The surface this nanobody covers is a patch of beta strands and loops, where exposed aromatic side chains lie near an arginine and a lysine. It belongs to our target, an S1 motif domain-containing protein from Gammaproteobacteria.

Here is the target: MTERRAEDASRDLVAAYKCRFMADHVGEEFEGMVSGVTAFGLFITLDQGLVDGLIHVSSLKNDYYHYDPVMQRLTAEHSQERFALGDRMMVKVVRVDVQDRKIDFELVCRV

And here is the starting nanobody: EVQLVESGGGLVQAGGSLRLSCVASGINVRSSSLAWYRQPPGNERDWVATIYEDRTKYADSVKGRFTVSRDNAKNTLYLQMNSLEPEDTATYYCWDDWFKIWGQGTLVTVSS

Folding the sequences together gives this model.
């Protein structure tokens, strides 16, 4: 196993552990911070355990969200509400896909 | 290990068409948020398009000319580029939003 492979295996193990841990917490709420912005959602890193998950834009308010990849921002067309890197919020765990190592959140409120 | 490998780049005349492929391993393209970016010579990488589930979004500069799609059986993401312009000349990259992994890129050159 190469040095790169050993590092990849370690990251995969940690991600799988975090995902299995969160599978027991579906429906629970956590505070976190926007750690990434994509065209279809917000990556949130939880304060607790540094767990990462995604809020899909379809779970936000009914609006069209304009994606600005340079500024790392989503902006609602009609309400002008902005979501950007570093924003803090409360999120609820809504789905955990252990096989794909993915966690879905929904927005509860801004903090 | 997540890996993305682009192919299909080359030289094409203005007004022509080209299809790029991005073969993925270590992820399922069916359930992934995948994107194409491009880096024109001497410039920053620009977002081109994203596909997630049954939804797509495009940068204004390519809307109507480019189509992103995928083949779940081949675990491959595609970018169909039509009505190419010299300004589309760039290295095109595949990107996974979740794992934050780039492919190596494939060069597209559009001559006038």
């Amino acid at each position: 196993m190469t040095e790169r492979r050993a590092e990849d295996a370690s990251r995969d193990l940690v991600a799988a552990y975090k995902c299995r841990f969160m599978a027991d917490h579906v429906g629970e709420e956590f505070e976190g911070m926007v750690s990434g912005v994509t065209a279809f959602g917000l990556f949130i890193t939880l304060d607790q355990g540094l767990v990462d998950g995604l809020i899909h834009v379809s779970s936000l308010k009914n609006d069209y969200y304009h994606y600005d990849p340079v500024m790392q921002r989503l902006t609602a067309e009609h309400s002008q509400e902005r979501f950007a890197l570093g924003d803090r919020m409360m999120v609820k765990v809504v789905r955990v896909d252990v096989q794909d190592r993915k966690i879905d959140f929904e927005l509860v409120c801004r903090v | 290990e997540v890996q993305l490998v682009e192919s299909g780049g080359g030289l094409v005349q203005a007004g022509g068409s080209l299809r790029l492929s991005c073969v993925a391993s270590g992820i399922n393209v069916r359930s992934s948020s995948l994107a194409w970016y491009r880096q024109p010579p001497g410039n920053e990488r620009d977002w081109v398009a994203t596909i997630y589930e049954d939804r797509t979004k495009y940068a204004d500069s390519v809307k109507g000319r480019f189509t992103v799609s995928r083949d779940n059986a081949k675990n491959t993401l595609y970018l169909q580029m039509n009505s190419l312009e010299p300004e589309d000349t760039a290295t095109y990259y595949c990107w996974d939003d979740w794992f934050k992994i780039w492919g190596q890129g494939t060069l597209v050159t559009v001559s006038s």

Every structure and outcome you will meet is a computed prediction, untested by experiment. Numbering runs sequentially along each chain, without an antibody scheme. Replacements are always in the binder, and each design is built on and compared with the best so far, which I call the baseline.

We begin with arginine 55 to aspartate, lysine 57 to glutamine and aspartate 97 to phenylalanine. On the target, the arginine touches Phe40, the lysine hydrogen-bonds to the backbone of Ala39 and Tyr65, and the aspartate meets Thr38 and Phe43. The predicted effect is strongly negative. The binder has no reliable placement, so lost backbone bonds are only one possible cause.

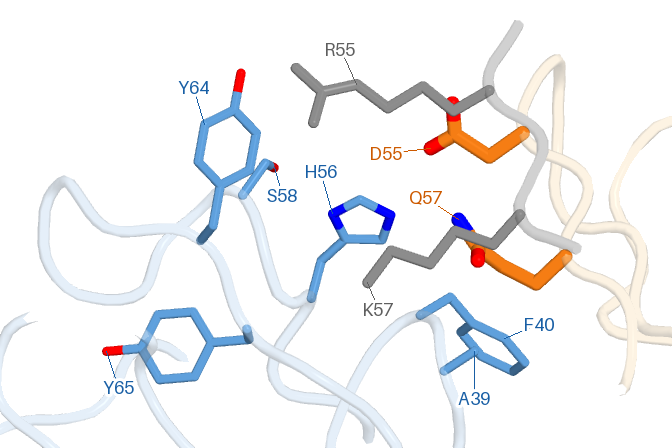
Lysine 57 to glutamine and arginine 55 to aspartate near target Ala39, Phe40 and Tyr65, with old side chains gray, new ones orange and the target blue. These views use one predicted model apiece and draw its polar contacts as dashes; the text counts only contacts that most of the models share.

Next come arginine 55 to proline, aspartate 97 to tyrosine and tryptophan 98 to phenylalanine. Besides the contacts just described, this involves the tryptophan's seat against target Phe43, Gly53, Leu54, Lys102 and Ile103. The design is predicted to impair binding severely. Its pose is uncertain, though a smaller ring may fill that seat poorly.

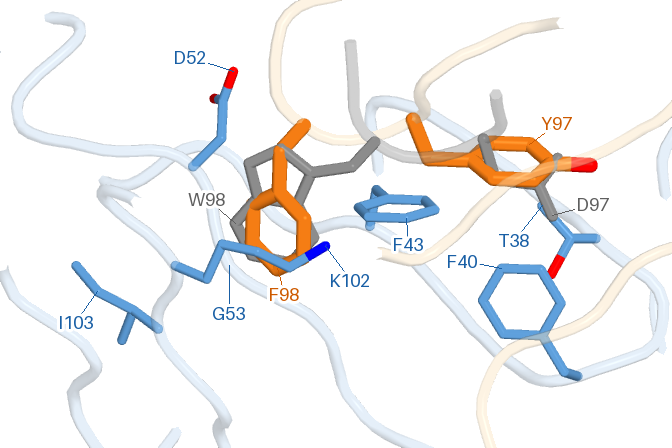
Tryptophan 98 to phenylalanine and aspartate 97 to tyrosine near target Thr38, Phe43 and Lys102.

Now take tyrosine 52 to aspartate, alone. The tyrosine rests against target Phe40 and His56. By the model, this design is far less likely to bind. No dependable pose emerges; perhaps, with these neighbors, nothing makes up for the lost ring.

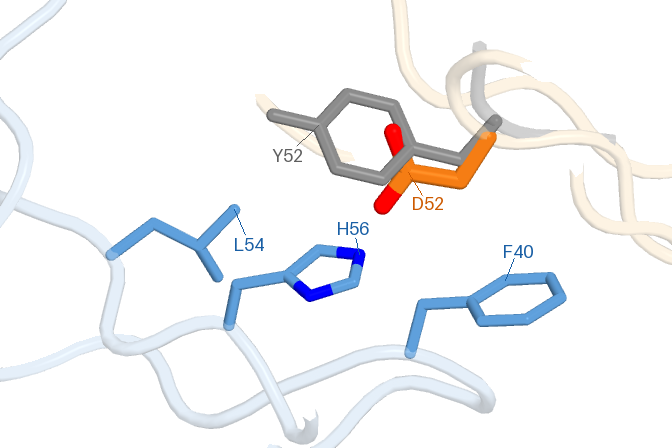
Tyrosine 52 to aspartate, overlaid on the baseline pose, with target Phe40, Leu54 and His56.

In the first binding loop, we try serine 31 to threonine and serine 33 to leucine. Ser31 hydrogen-bonds to target Asp100 and Lys102, while Ser33 has no lasting contact. The pair is predicted to be very harmful. The binder cannot be placed with confidence, leaving no contacts to explain why.

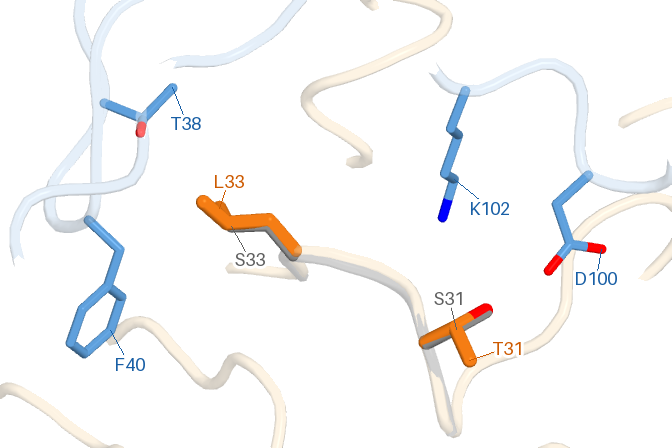
Serine 31 to threonine and serine 33 to leucine, overlaid on the baseline pose, with target Phe40, Asp100 and Lys102.

What about threonine 50 to asparagine with arginine 55 to histidine? Both old residues touch target Phe40, and the threonine also meets Ala39. The predicted effect is negative. The pose is unresolved, but asparagine may suit this nonpolar spot less than threonine with its methyl group.

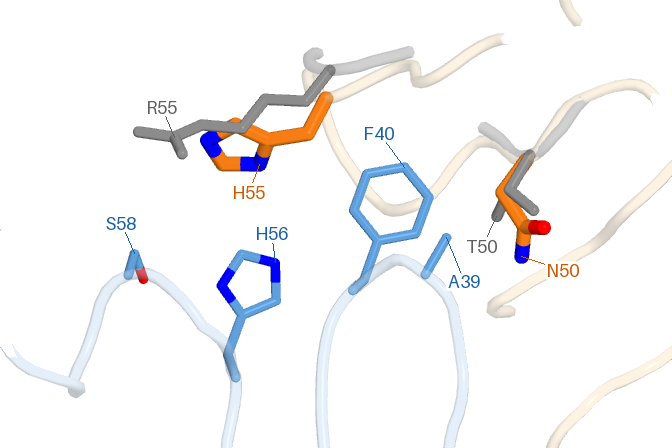
Threonine 50 to asparagine and arginine 55 to histidine near target Ala39 and Phe40.

Lysine 100 to methionine changes a residue that only grazes target Phe43. It is predicted to destabilize the complex greatly. No clear pose results, and so faint a contact does not explain the loss.

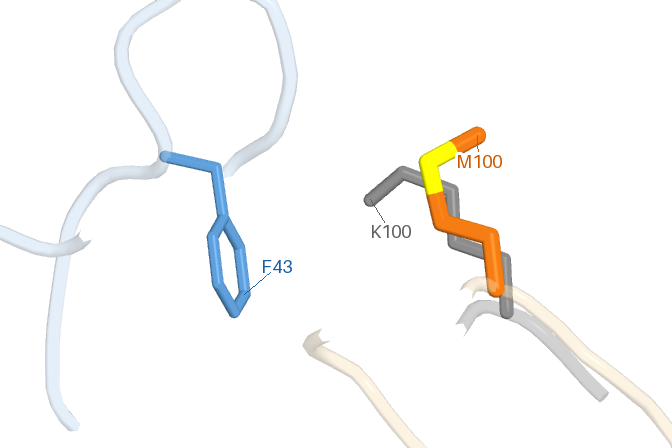
Lysine 100 to methionine beside target Phe43.

Still on the starting sequence, we combine tyrosine 52 to aspartate, arginine 55 to glutamate and aspartate 97 to glutamate. The old residues cover target Phe40, His56, Thr38 and Phe43. This design is predicted to improve binding, and it becomes the baseline. Binder Asp52 now hydrogen-bonds to target His56 and, like Glu55, lies against target Phe40; Glu97 keeps its predecessor's partners. Asp52 fared badly alone, so its value apparently depends on one or both companions.

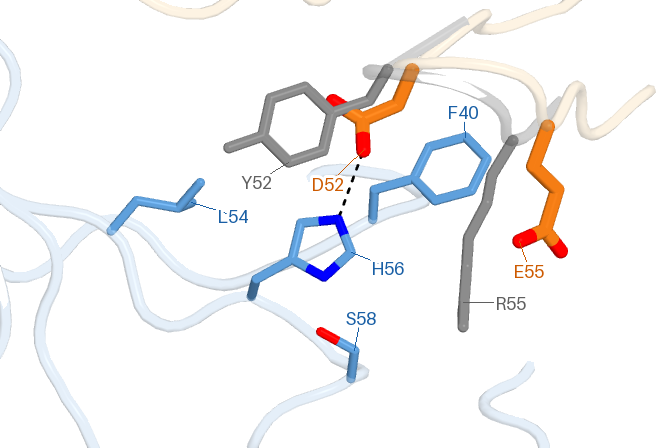
Tyrosine 52 to aspartate and arginine 55 to glutamate near target Phe40 and His56.

From here, consider threonine 50 to arginine, where the threonine sits against target Ala39 and Phe40. The model makes binding much less likely. There is no trustworthy pose, and I suspect the long, charged side chain lacks room.

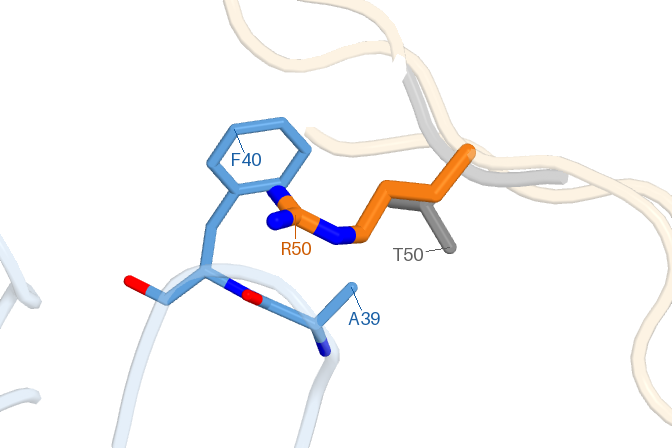
Threonine 50 to arginine, overlaid on the baseline pose, with target Ala39 and Phe40.

Another design pairs aspartate 52 to tyrosine with lysine 57 to glutamate. The aspartate bonds to target His56, the lysine to the target backbone at Ala39 and Tyr65. A large negative effect is predicted, with no settled placement. Glutamate cannot donate lysine's hydrogen bonds, although either replacement could be responsible.

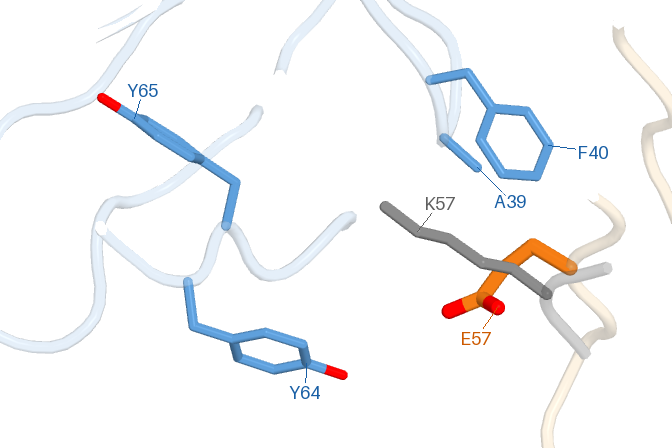
Lysine 57 to glutamate near target Ala39, Tyr64 and Tyr65.

Now we have isoleucine 51 to leucine, threonine 56 to lysine and phenylalanine 99 to arginine. The first two brush target Phe40, and the third brushes target Asp100. Together they are predicted to impair binding. Leu51 has no steady partner and the other contacts stay faint, which explains little. Added positive charge might be unwelcome near the target's basic residues.

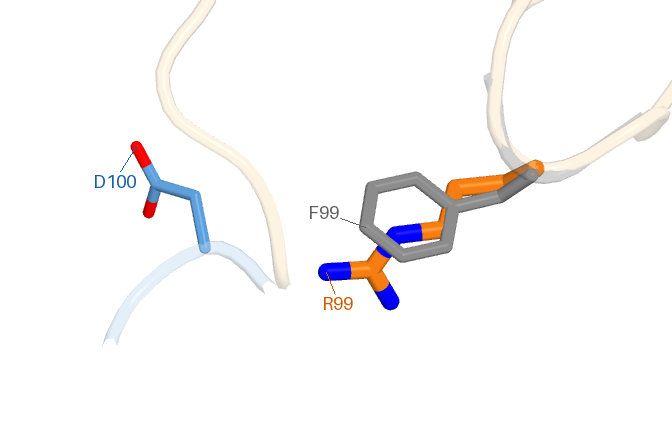
Phenylalanine 99 to arginine beside target Asp100.

Then come serine 31 to threonine and phenylalanine 99 to glutamate. In this baseline, the old residues only skim target Lys102 and Asp100, respectively. The pair is predicted to be helpful, and both carry forward. Thr31 still skims the same lysine, while Glu99 just reaches target Arg101. Charge attraction may contribute, but neither replacement is isolated.

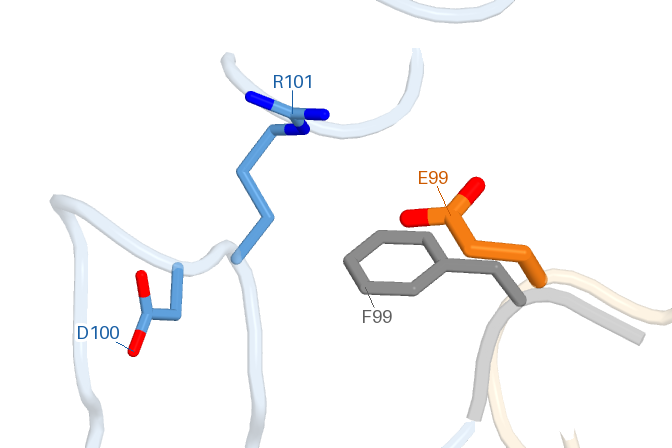
Phenylalanine 99 to glutamate near target Asp100 and Arg101.

Let's take aspartate 52 to tyrosine by itself, replacing the residue that touches target Phe40 and bonds to His56. It is predicted to destabilize the complex sharply. The ring contacts target Phe40, Leu54 and His56, but the histidine bond disappears, and binder Lys57 loses target Tyr64 and Tyr65. New interactions with target Asp100 and Arg95 apparently cannot compensate. The bulkier residue may shift the whole binder.

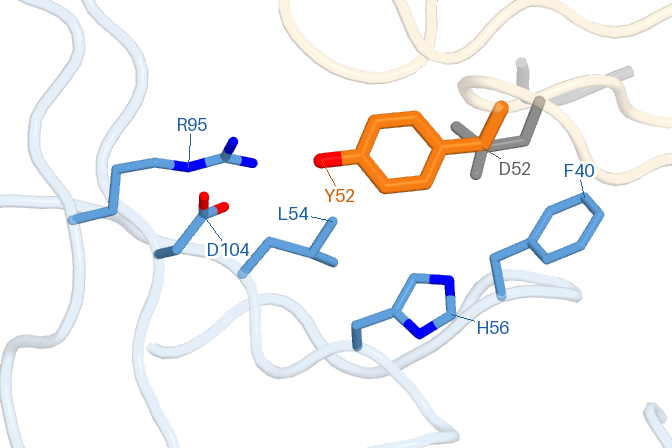
Aspartate 52 to tyrosine among target Phe40, Leu54, His56 and Arg95.

The next design has glutamate 55 to isoleucine, tryptophan 98 to tyrosine and lysine 100 to asparagine. On the target, the glutamate meets Phe40, the tryptophan covers Phe43, Leu54 and Lys102, and the lysine grazes Phe43. Binding becomes far less likely, by the model. No convincing pose appears; shrinking the tryptophan is a suspect, but so is removing Lys100, which was costly alone.

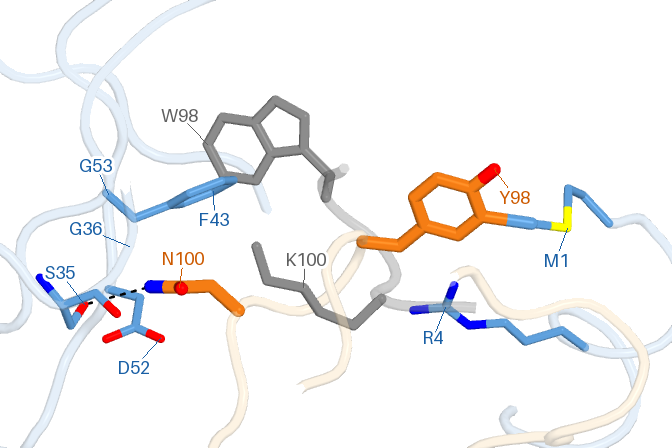
Tryptophan 98 to tyrosine and lysine 100 to asparagine near target Phe43 and Gly53.

Consider serine 32 to aspartate, isoleucine 51 to histidine and lysine 57 to arginine. The serine has no stable partner here, the isoleucine brushes target Phe40, and the lysine holds the target backbone. This combination is predicted to be harmful. Yet Asp32 gains a salt bridge to target Lys102, His51 keeps the light touch, and Arg57 preserves the backbone bonds. The contacts do not account for the result.

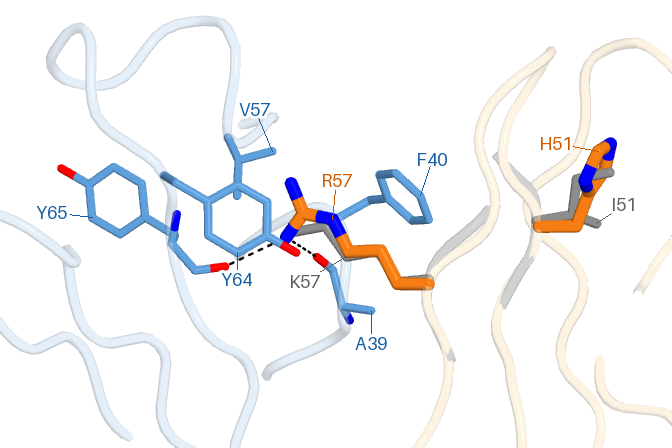
Lysine 57 to arginine and isoleucine 51 to histidine near target Ala39, Phe40 and Tyr65.

Now try serine 33 to leucine alone, where the serine makes no consistent target contact. It is predicted to stabilize the complex, and it joins the baseline. The leucine settles against target Phe40, and binder Thr50 gains contact with target Ala39. Burying more nonpolar surface probably helps. This replacement fared badly alongside Thr31 in the starting sequence, so its surroundings seem to matter.

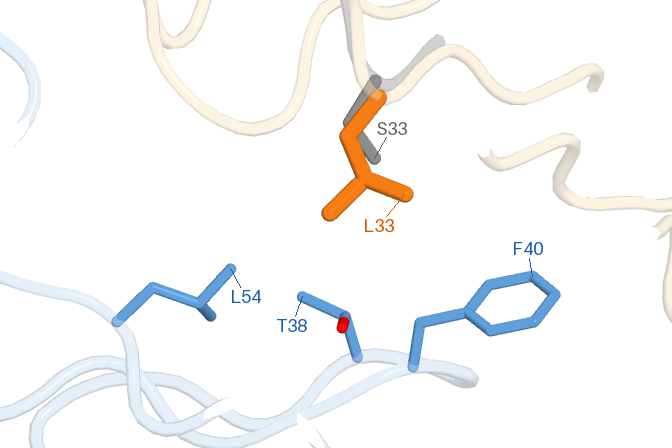
Serine 33 to leucine near target Thr38, Phe40 and Leu54.

On that baseline, we make threonine 50 to glutamate, glutamate 97 to glutamine and tryptophan 98 to isoleucine. The old residues span the target from Ala39 and Phe40 through Thr38 and Phe43 to Leu54 and Lys102. The predicted effect is heavily negative. With the pose in doubt, a buried charge at 50 and the missing ring at 98 remain plausible causes.

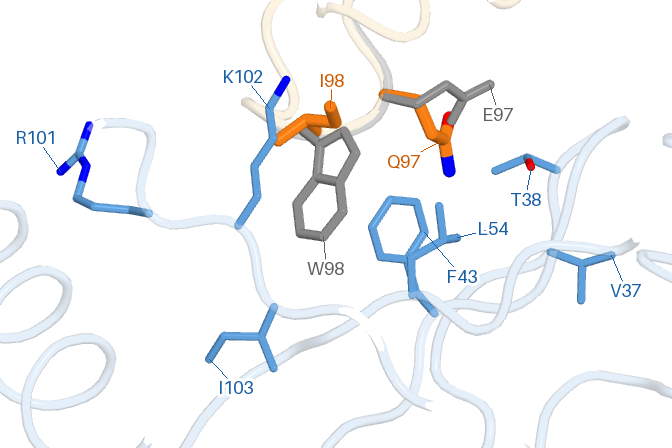
Tryptophan 98 to isoleucine and glutamate 97 to glutamine, overlaid on the baseline pose, with target Thr38, Phe43 and Leu54.

Aspartate 52 to arginine again changes the partner of target Phe40 and His56. It is predicted to impair binding greatly. Arginine keeps both partners, even the hydrogen bond, but brings its positive charge close to target Arg95. Binder Thr31 and Leu33 gain contacts, while Lys57 loses target Tyr64 and Tyr65. Repulsion and bulk probably displace the binder.

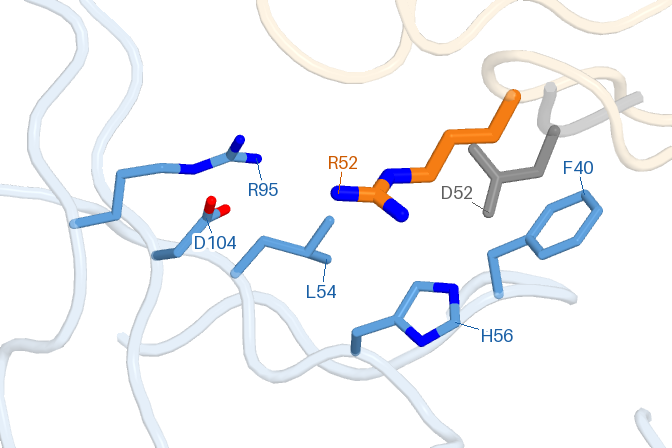
Aspartate 52 to arginine near target Phe40, His56 and Arg95.

The best design is therefore the one that added leucine 33 alone. It carries Thr31, Leu33, Asp52, Glu55, Glu97 and Glu99, has a confidently modelled interface, and is predicted to be far more likely to bind than the start.

Here is its sequence: EVQLVESGGGLVQAGGSLRLSCVASGINVRTSLLAWYRQPPGNERDWVATIDEDETKYADSVKGRFTVSRDNAKNTLYLQMNSLEPEDTATYYCWDEWEKIWGQGTLVTVSS

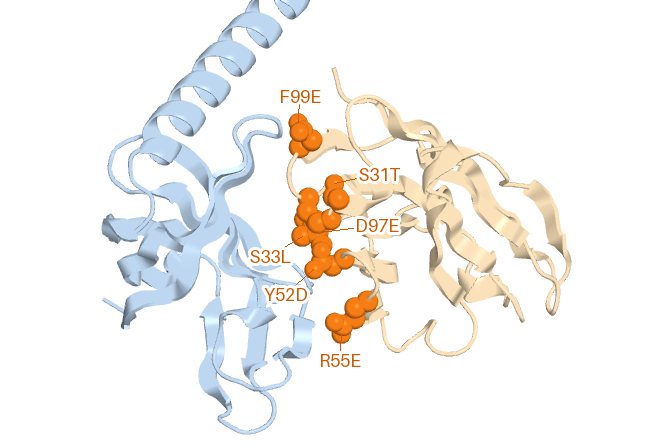
The final complex, with the target pale blue, the binder pale orange and side chains that differ from the start as orange spheres.

So what does this target want? The predictions favor surrounding its Phe40 with a nonpolar Leu33, a compact Thr50, and Asp52 and Glu55. The short, acidic Asp52 also bonds to target His56, but is favored only in designs carrying Glu55 and Glu97. On one side, binder Lys57 donates hydrogen bonds to the target backbone, and Trp47 covers target Ala39, Tyr67 and Pro69. On the other, binder Glu97 and the large ring of Trp98 cover target Phe43, and acidic Glu99 appears acceptable near target Arg101.

In that setting, the predictions argue against tyrosine or arginine at binder position 52, arginine at 50 and methionine at 100. They also favor keeping Lys57 and Trp98, although those two were only ever replaced alongside other residues.